A binder to this site on the HEPN domain-containing protein from Candidatus Nomurabacteria faced a mixed chemical problem. The helical surface sets tryptophan, methionine and isoleucine side chains among several lysines, so greasy patches have to be covered without stranding the neighbouring charges.

Target sequence: MSNQELIKFWFNSSKKDWEVVAVLMRSKSYMHALFFSHLSLEKYLKGMIVSNGGESPISHDLLLLAKRAKINLTDEHAKLLYEVNAFNIKARYDDYKNSFYKKATSEFTKKYISKINKFIIWLKKQ

The starting binder was a 113-residue nanobody: QVQLVESGGGLVQPGRSLRLSCAASGYLFDVLSIAWYRQAPGKQRELVASIDSDDSTDYADSVKGRFTISRDNGKNTVYLQMNSLKPEDTAVYYCNVGLPDYWGQGTQVTVSS

Computed backbone of the complex, before any changes:
């Protein structure tokens, strides 16, 4: 796969996961919408790493990925990525899933979707 | 799927004003951050202004004090009020959401004496 094809792969995969977020929000599946919002952002950051000539690590850690993409995060954005990291873990494990399901209200979920969108706008400015 | 349609561009003299509209369709408009970008011929696309779901705004230094971004969730529309236009504002203006990364078709703004 050429470097340009790999870049397109990551950004297109990110877009597809975000389209799933919209479907899950429409069906009120908020916990899973948060999980896919993490996946979408993960893939977006991997696309940025490859665009910079780097190799995408095998990682779900958004903070590691942002560092590898050479992004200078504000404290606010670092806190956001730390919190969003937890959505991948909490959605996958039974011990956390029930409490996370209750926490993932419509309002909670819309808040993080909005913050992730704002973060992506900020990334495009860099 | 989100679709974005820009309108309101045109040919104007320096110092005049235009108001651009970005009509959005699709789900989640009320939680999306929406931005205006512009691209002049032979230049890279640059961010002009953004507005998030709580109406917090941000502007490029080159347009601060002259441009105002706003949103009307009732009409699923984001506006860019462009005052005191200069020839260097000439570009195709696009609106965009961060994720998914959808772009509208753009609207041409030409500022010429």
């Amino acid at each position: 796969m050429s470097n340009q094809e790999l870049i397109k792969f990551w950004f297109n995969s990110s877009k597809k996961d975000w389209e799933v977020v919209a479907v899950l929000m429409r069906s009120k599946s908020y916990m899973h919408a948060l999980f896919f919002s993490h996946l979408s952002l993960e893939k977006y950051l991997k696309g940025m790493i490859v665009s910079n000539g780097g190799e995408s690590p095998i990682s779900h850690d958004l903070l590691l990925l942002a560092k590898r993409a050479k992004i200078n995060l504000t404290d606010e954005h670092a806190k956001l990525l730390y919190e969003v990291n937890a959505f991948n873990i909490k959605a996958r494990y039974d011990d956390y899933k029930n409490s996370f399901y209750k926490k993932a209200t419509s309002e909670f979920t819309k808040k993080y979707i909005s913050k992730i969108n704002k973060f992506i706008i900020w990334l495009k400015k860099q | 799927q989100v679709q974005l349609v820009e309108s309101g561009g045109g040919l104007v003299q320096p110092g005049r004003s235009l108001r651009l509209s970005c009509a959005a369709s699709g789900y989640l408009f009320d939680v999306l951050s929406i931005a205006w970008y512009r691209q002049a011929p032979g230049k890279q696309r640059e961010l002009v202004a953004s507005i998030d779901s709580d109406d917090s705004t941000d502007y490029a230094d080159s347009v601060k004090g002259r441009f105002t971004i706003s949103r009307d969730n009732g009409k699923n529309t984001v506006y860019l009020q462009m005052n005191s236009l200069k020839p260097e504002d000439t570009a195709v203006y696009y609106c965009n959401v961060g994720l998914p990364d959808y772009w509208g078709q753009g609207t041409q703004v030409t500022v010429s004496s």

Residues are numbered sequentially along each chain, not by an antibody scheme. Nothing here was made or assayed; all structures and outcomes were computed.

## Step 1: D30A+S53E+D101Q

Compared with the starting design, D30A+S53E+D101Q in the binder produced far looser predicted binding. Asp30 and Asp101 had formed salt bridges with target Lys110 and Lys124, and Ser53 had hydrogen-bonded to target Ser114. The variant could not be placed reliably, but removing both carboxylates plausibly cost it those charge pairs. The starting design remained the current lead.

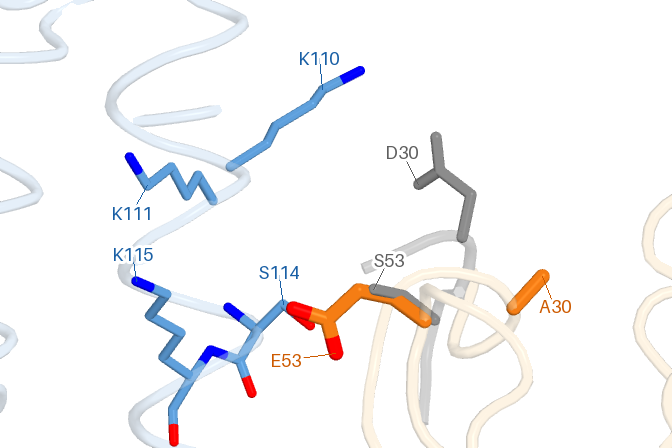
S53E and D30A laid onto the earlier pose near target Lys110 and Ser114, with old side chains gray, new ones orange and target residues blue. Throughout, dashed lines are the polar contacts of just the one model drawn; the text follows the consensus of the predictions, so the two can differ.

## Step 2: V31I+S33G

The predicted binding verdict on V31I+S33G was that it worsened. Binder Val31 had rested against target Lys110 and Ile113, and Ser33 against target Asn117 and Lys118. No dependable pose emerged. Isoleucine may have crowded its niche, or glycine may have loosened the loop; neither was kept.

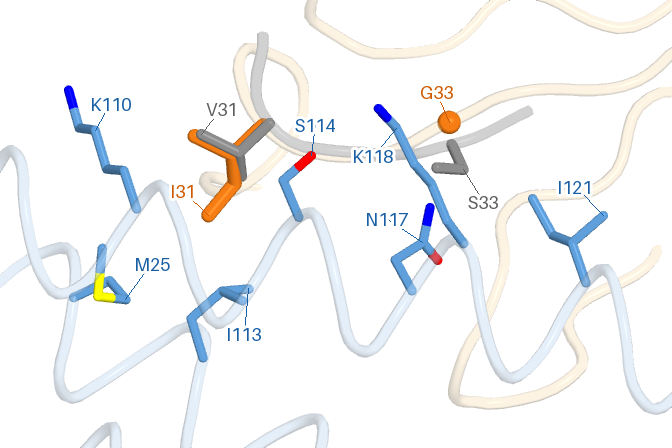
V31I and S33G beside target Lys110, Ile113, Asn117 and Lys118.

## Step 3: S33N+A35L

With S33N+A35L, modelled binding went down. The binder's small Ser33 had contacted target Asn117 and Lys118, while Ala35 had touched target Ile121. Larger side chains might have held the helix away, although the variant's placement was too uncertain to show this. Both substitutions were dropped.

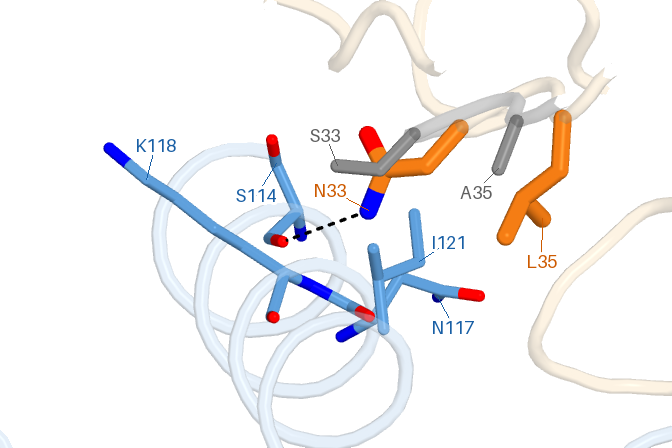
S33N and A35L with target Asn117, Lys118 and Ile121.

## Step 4: V31T+G98W+Y102N

The V31T+G98W+Y102N variant was evaluated, and the computed verdict was detrimental. Binder Gly98 had only grazed the target around Ile120 and Ile121, while Tyr102 had leaned on target Lys15 and hydrogen-bonded to Glu19. Without a trustworthy pose, the bulk of tryptophan, the lost tyrosine ring and a more polar residue 31 all remained possible causes. The current lead stood.

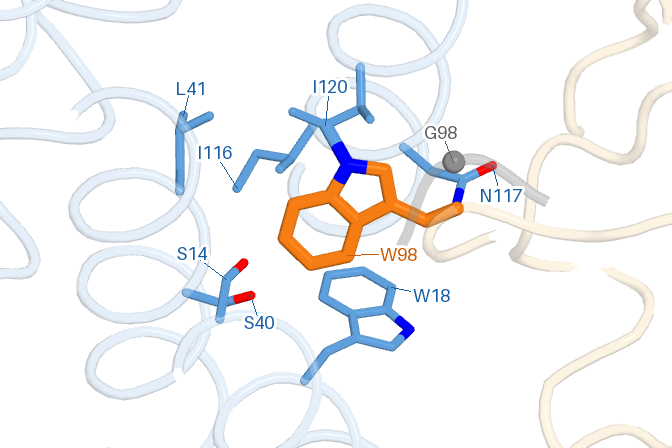
G98W among target Trp18, Asn117 and Ile120.

## Step 5: V31S+D52E+Y102R

Against the current lead, V31S+D52E+Y102R gave looser predicted binding and was set aside. Binder Asp52 had paired with target Lys118, and glutamate kept that charge at a longer reach. The new contacts were unresolved. As in step 4, the binder gave up both a valine and an aromatic ring that had packed against the target, a possible shared cost.

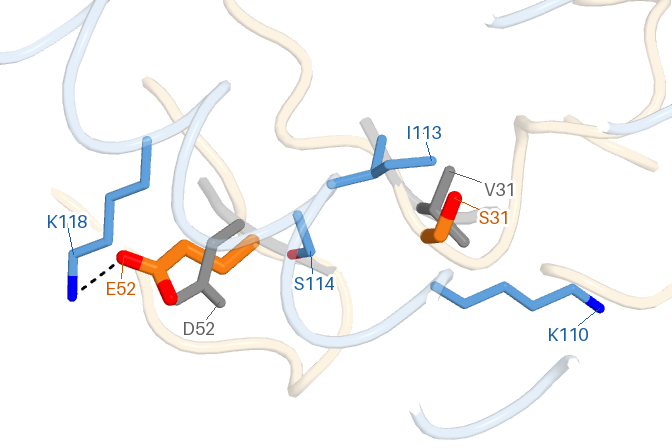
V31S and D52E near target Lys110, Ile113 and Lys118.

## Step 6: S56E+L99I

For S56E+L99I, the verdict was improved predicted binding. Binder Ser56 had scarcely reached target Lys118, whereas Glu56 formed a salt bridge with it. Ile99 retained leucine's packing against target Trp18 and Ile120 and its backbone hydrogen bond to Asn117, but lost the Tyr44 contact and the backbone bond to Trp18. The new charge pair was a plausible source of the gain, though neither substitution was tried alone. Both entered the current lead.

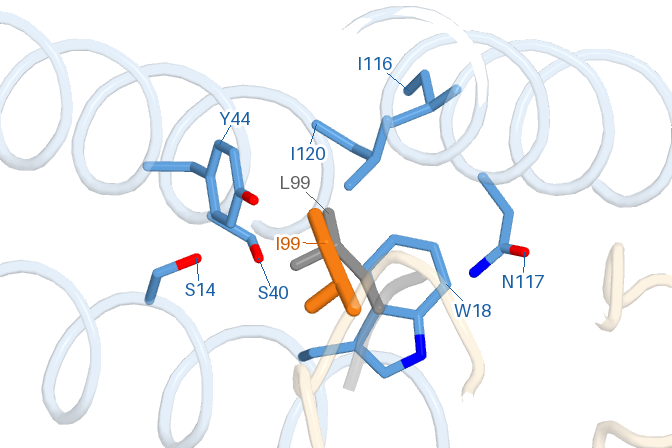
L99I with target Trp18, Tyr44, Asn117 and Ile120.

## Step 7: L32F+D52Y

On substituting L32F+D52Y, expected binding fell sharply. Binder Leu32 had lain against target Asn117, and Asp52 had formed a salt bridge with target Lys118. Tyrosine could not supply that charge, and two new rings may have been hard to accommodate. No credible pose was found, and the pair was discarded.

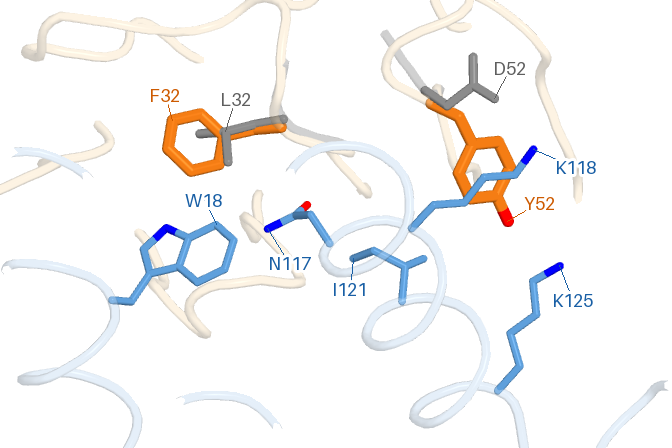
D52Y and L32F laid onto the earlier pose, near target Trp18, Asn117 and Lys118.

## Step 8: G98S+D101A

Evaluation of G98S+D101A returned a detrimental prediction. Both binder positions had held target Lys124, Gly98 through a backbone hydrogen bond and Asp101 through a salt bridge. The variant's geometry was uncertain, but as in step 1, losing the acid at 101 was a reasonable suspect. The current lead was unchanged.

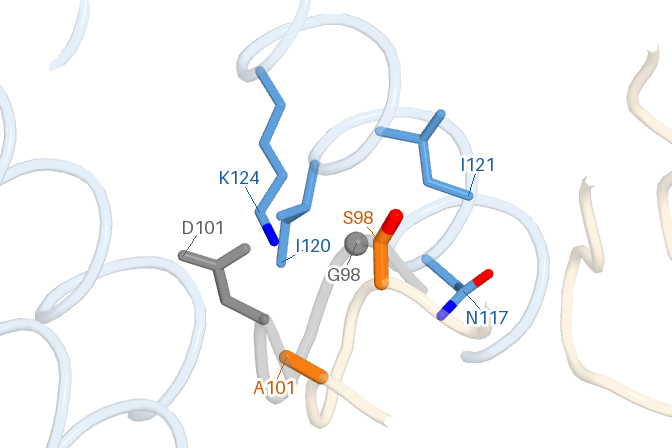
G98S and D101A beside target Ile120, Ile121 and Lys124.

## Step 9: Y27H+S53T+G98D

Relative to the current lead, Y27H+S53T+G98D produced much looser modelled binding and was not retained. Binder Tyr27 had covered target Met25 and Arg26, while Ser53 and Gly98 had hydrogen-bonded to target Ser114 and Lys124. Histidine offered less surface, and aspartate may have placed charge too near the target's isoleucines. There was no reliable structure to confirm either idea.

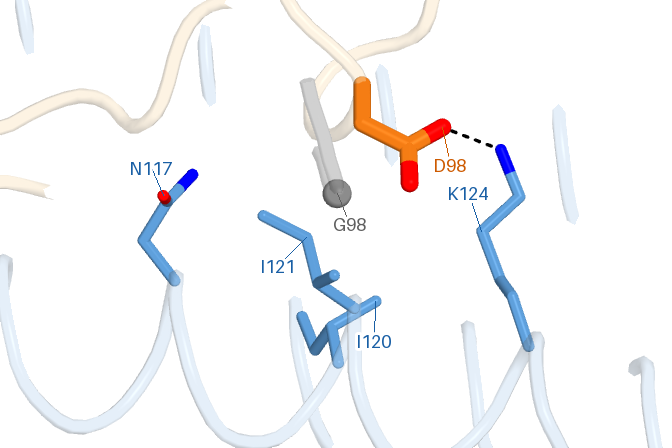
G98D with target Asn117, Ile120, Ile121 and Lys124.

## Step 10: D30E+G98E+I99A

The computed verdict on D30E+G98E+I99A was improved binding. Binder Glu30 preserved the salt bridge to target Lys110. Glu98 kept the backbone bond to target Lys124 and added packing against Ile121, perhaps through its methylene groups. Ala99 left target Trp18 but touched Ile120 and Ile121 and still bonded to Asn117.

The pose also shifted. Binder Asp54 gained a salt bridge to target Lys118, while Val31 lost its backbone bond to target Ser114, and Ser33 lost its backbone bond and packing with target Asn117. The gain could not be assigned to one substitution, and all three were carried forward.

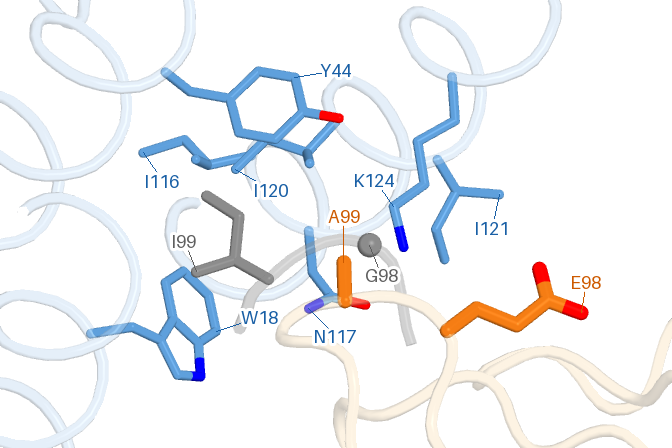
I99A and G98E among target Trp18, Ile120, Ile121 and Lys124.

## Step 11: D58E+A99L

With D58E+A99L, predicted binding dropped steeply. Binder Asp58 had made no persistent target contact, whereas Ala99 had sat against target Ile120 and Ile121. Leucine had fitted at 99 in the starting design, so the shifted pose may have left it less room. The variant could not be positioned with confidence and was dropped.

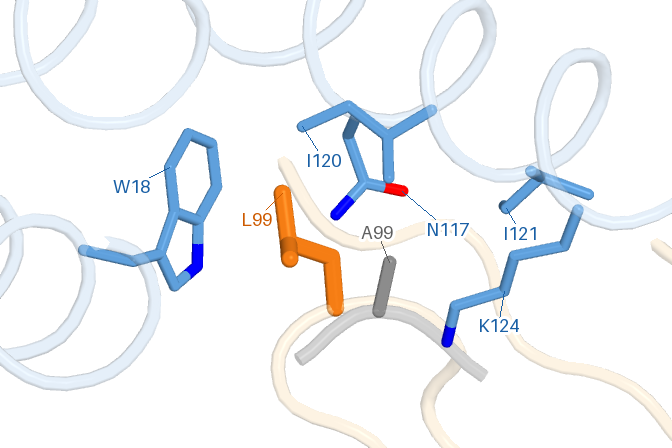
A99L near target Trp18, Ile120 and Ile121.

## Step 12: D52Y+A99L

The D52Y+A99L variant was computed to be strongly detrimental. It replaced binder Asp52, which had packed against target Lys118, and again enlarged Ala99. No settled pose resulted. Each substitution had already appeared in an unfavorable combination, so either could have contributed, and neither was kept.

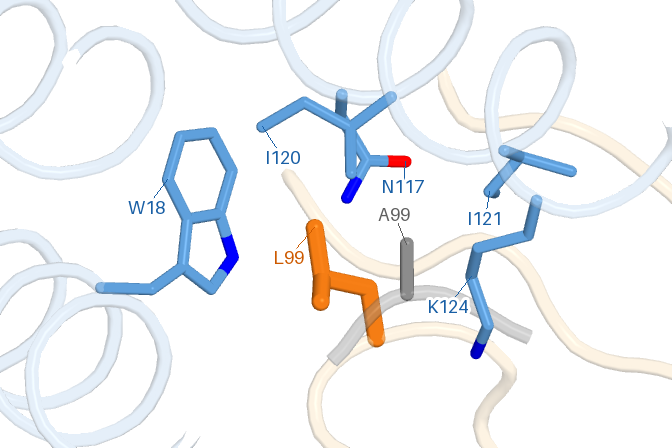
A99L with target Asn117, Ile120 and Ile121.

## Step 13: L32Y+E98Y+Y102R

Set against the current lead, L32Y+E98Y+Y102R gave far looser predicted binding. Binder Leu32 had brushed target Trp18 and Asn117, Glu98 had packed against target Ile121, and Tyr102 had engaged target Lys15 and Glu19. Arginine might have paired with Glu19, but would also have faced the positive Lys15. With no dependable pose, the cause stayed open and the current lead stood.

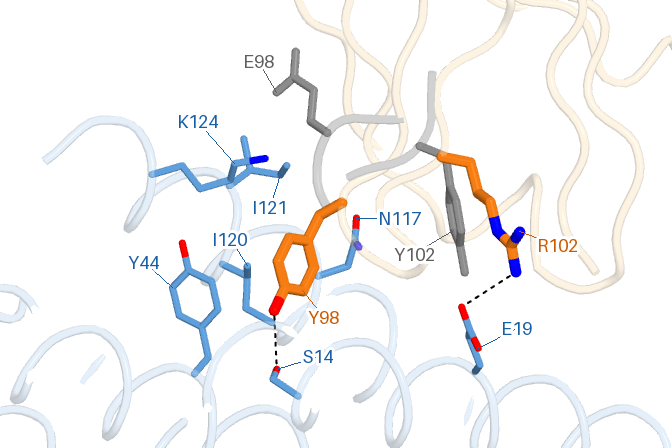
E98Y and Y102R near target Glu19, Ile121 and Lys124.

## Step 14: S33R+A99L

The modelled verdict on S33R+A99L was greatly worsened binding. Binder Ser33 had only skimmed target Asn117 and Ile121, and arginine brought bulk and positive charge toward a lysine-rich helix. The new contacts could not be established. Another setback involving A99L suggested crowding at 99, though that substitution was never isolated. The pair was rejected.

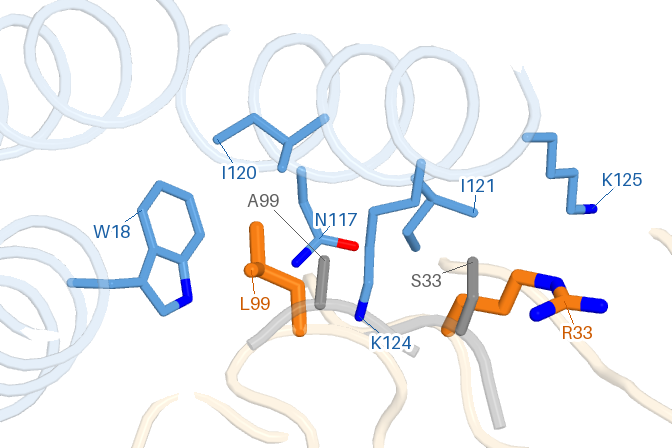
A99L and S33R beside target Asn117, Ile121 and Lys124.

## Step 15: E98I+P100W

With E98I+P100W, predicted binding rose substantially. Binder Ile98 kept the contact with target Ile121 and the backbone bond to Lys124, now with a fully nonpolar side chain. Pro100 had touched target Lys15 and Trp18. Trp100 extended that packing to target Ser14 and Ile120, and added a backbone hydrogen bond to Lys15 and a hydrogen bond to Asn117.

Binder Leu28, Val31 and Leu32 also gained packing against target Trp18, while Ala99 lost its backbone bond to target Asn117. Fuller burial of the hydrophobic patch probably explained the gain, with the credit belonging to the pair. Both joined the current lead.

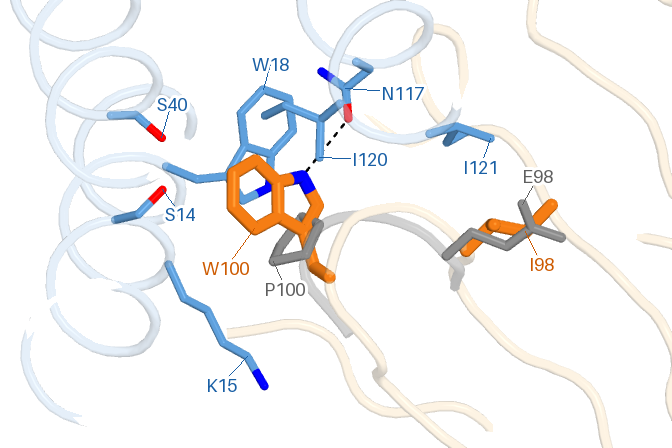
P100W and E98I among target Ser14, Lys15, Trp18, Asn117, Ile120 and Ile121.

## Step 16: D54S+A99G

Assessment of D54S+A99G gave a strongly detrimental prediction. Binder Ser54 made only a hydrogen bond to target Lys118, where aspartate had formed a salt bridge. Gly99 had just glancing contacts in place of alanine's packing against target Ile121. Val31 gained a backbone bond to target Asn117, but Tyr27 lost its packing with target Met25, and Leu28 and Val31 lost theirs with target Trp18. Weaker charge pairing and a more flexible loop could both have contributed, and neither substitution was kept.

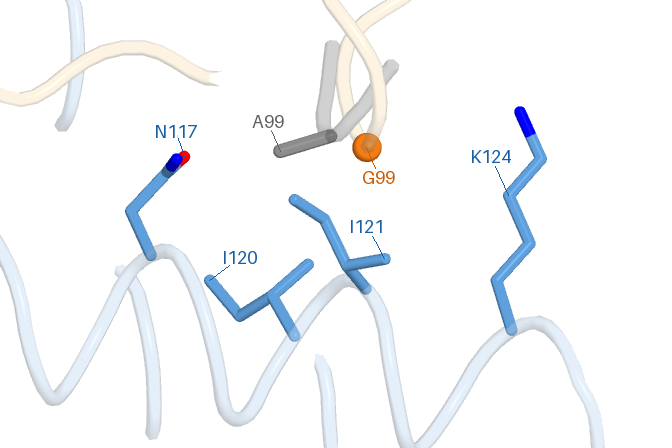
A99G with target Asn117, Ile120, Ile121 and Lys124.

## What the predictions favored

The best design overall came from step 15. It carried D30E+S56E+G98I+L99A+P100W, had a confidently modelled interface, and was predicted to bind far better than the start.

Final sequence: QVQLVESGGGLVQPGRSLRLSCAASGYLFEVLSIAWYRQAPGKQRELVASIDSDDETDYADSVKGRFTISRDNGKNTVYLQMNSLKPEDTAVYYCNVIAWDYWGQGTQVTVSS

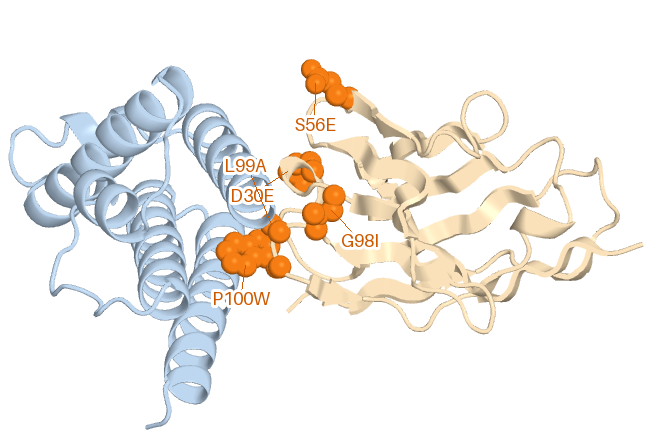
The whole final complex, with the target pale blue, the binder pale orange and side chains that differ from the start as orange spheres.

The predictions favored hydrophobic cover over target Trp18, Ile120 and Ile121. In the binder's CDR3, that meant an aliphatic residue at 98, a small alanine at 99 and a large aromatic able to hydrogen-bond at 100. In CDR1, Tyr27, Leu28, Val31 and Leu32 spread the cover across target Trp18, Met25 and Ile113.

Around this core, the models favored binder acids facing target lysines: Glu30 with Lys110, Asp52 and Asp54 with Lys118, and Asp101 with Lys124. Glu56 was retained, although its salt bridge was not among the final contacts. Binder Ser53 and Tyr102 supplied hydroxyl side chains toward target Ser114 and Glu19.

Because every step combined substitutions, the cautions remained inferences. The predictions disfavored removing the paired acids, replacing Tyr102, putting aromatic rings at 32 or 98, enlarging Ser33 and, once the pose had shifted, exchanging Ala99 for either leucine or glycine.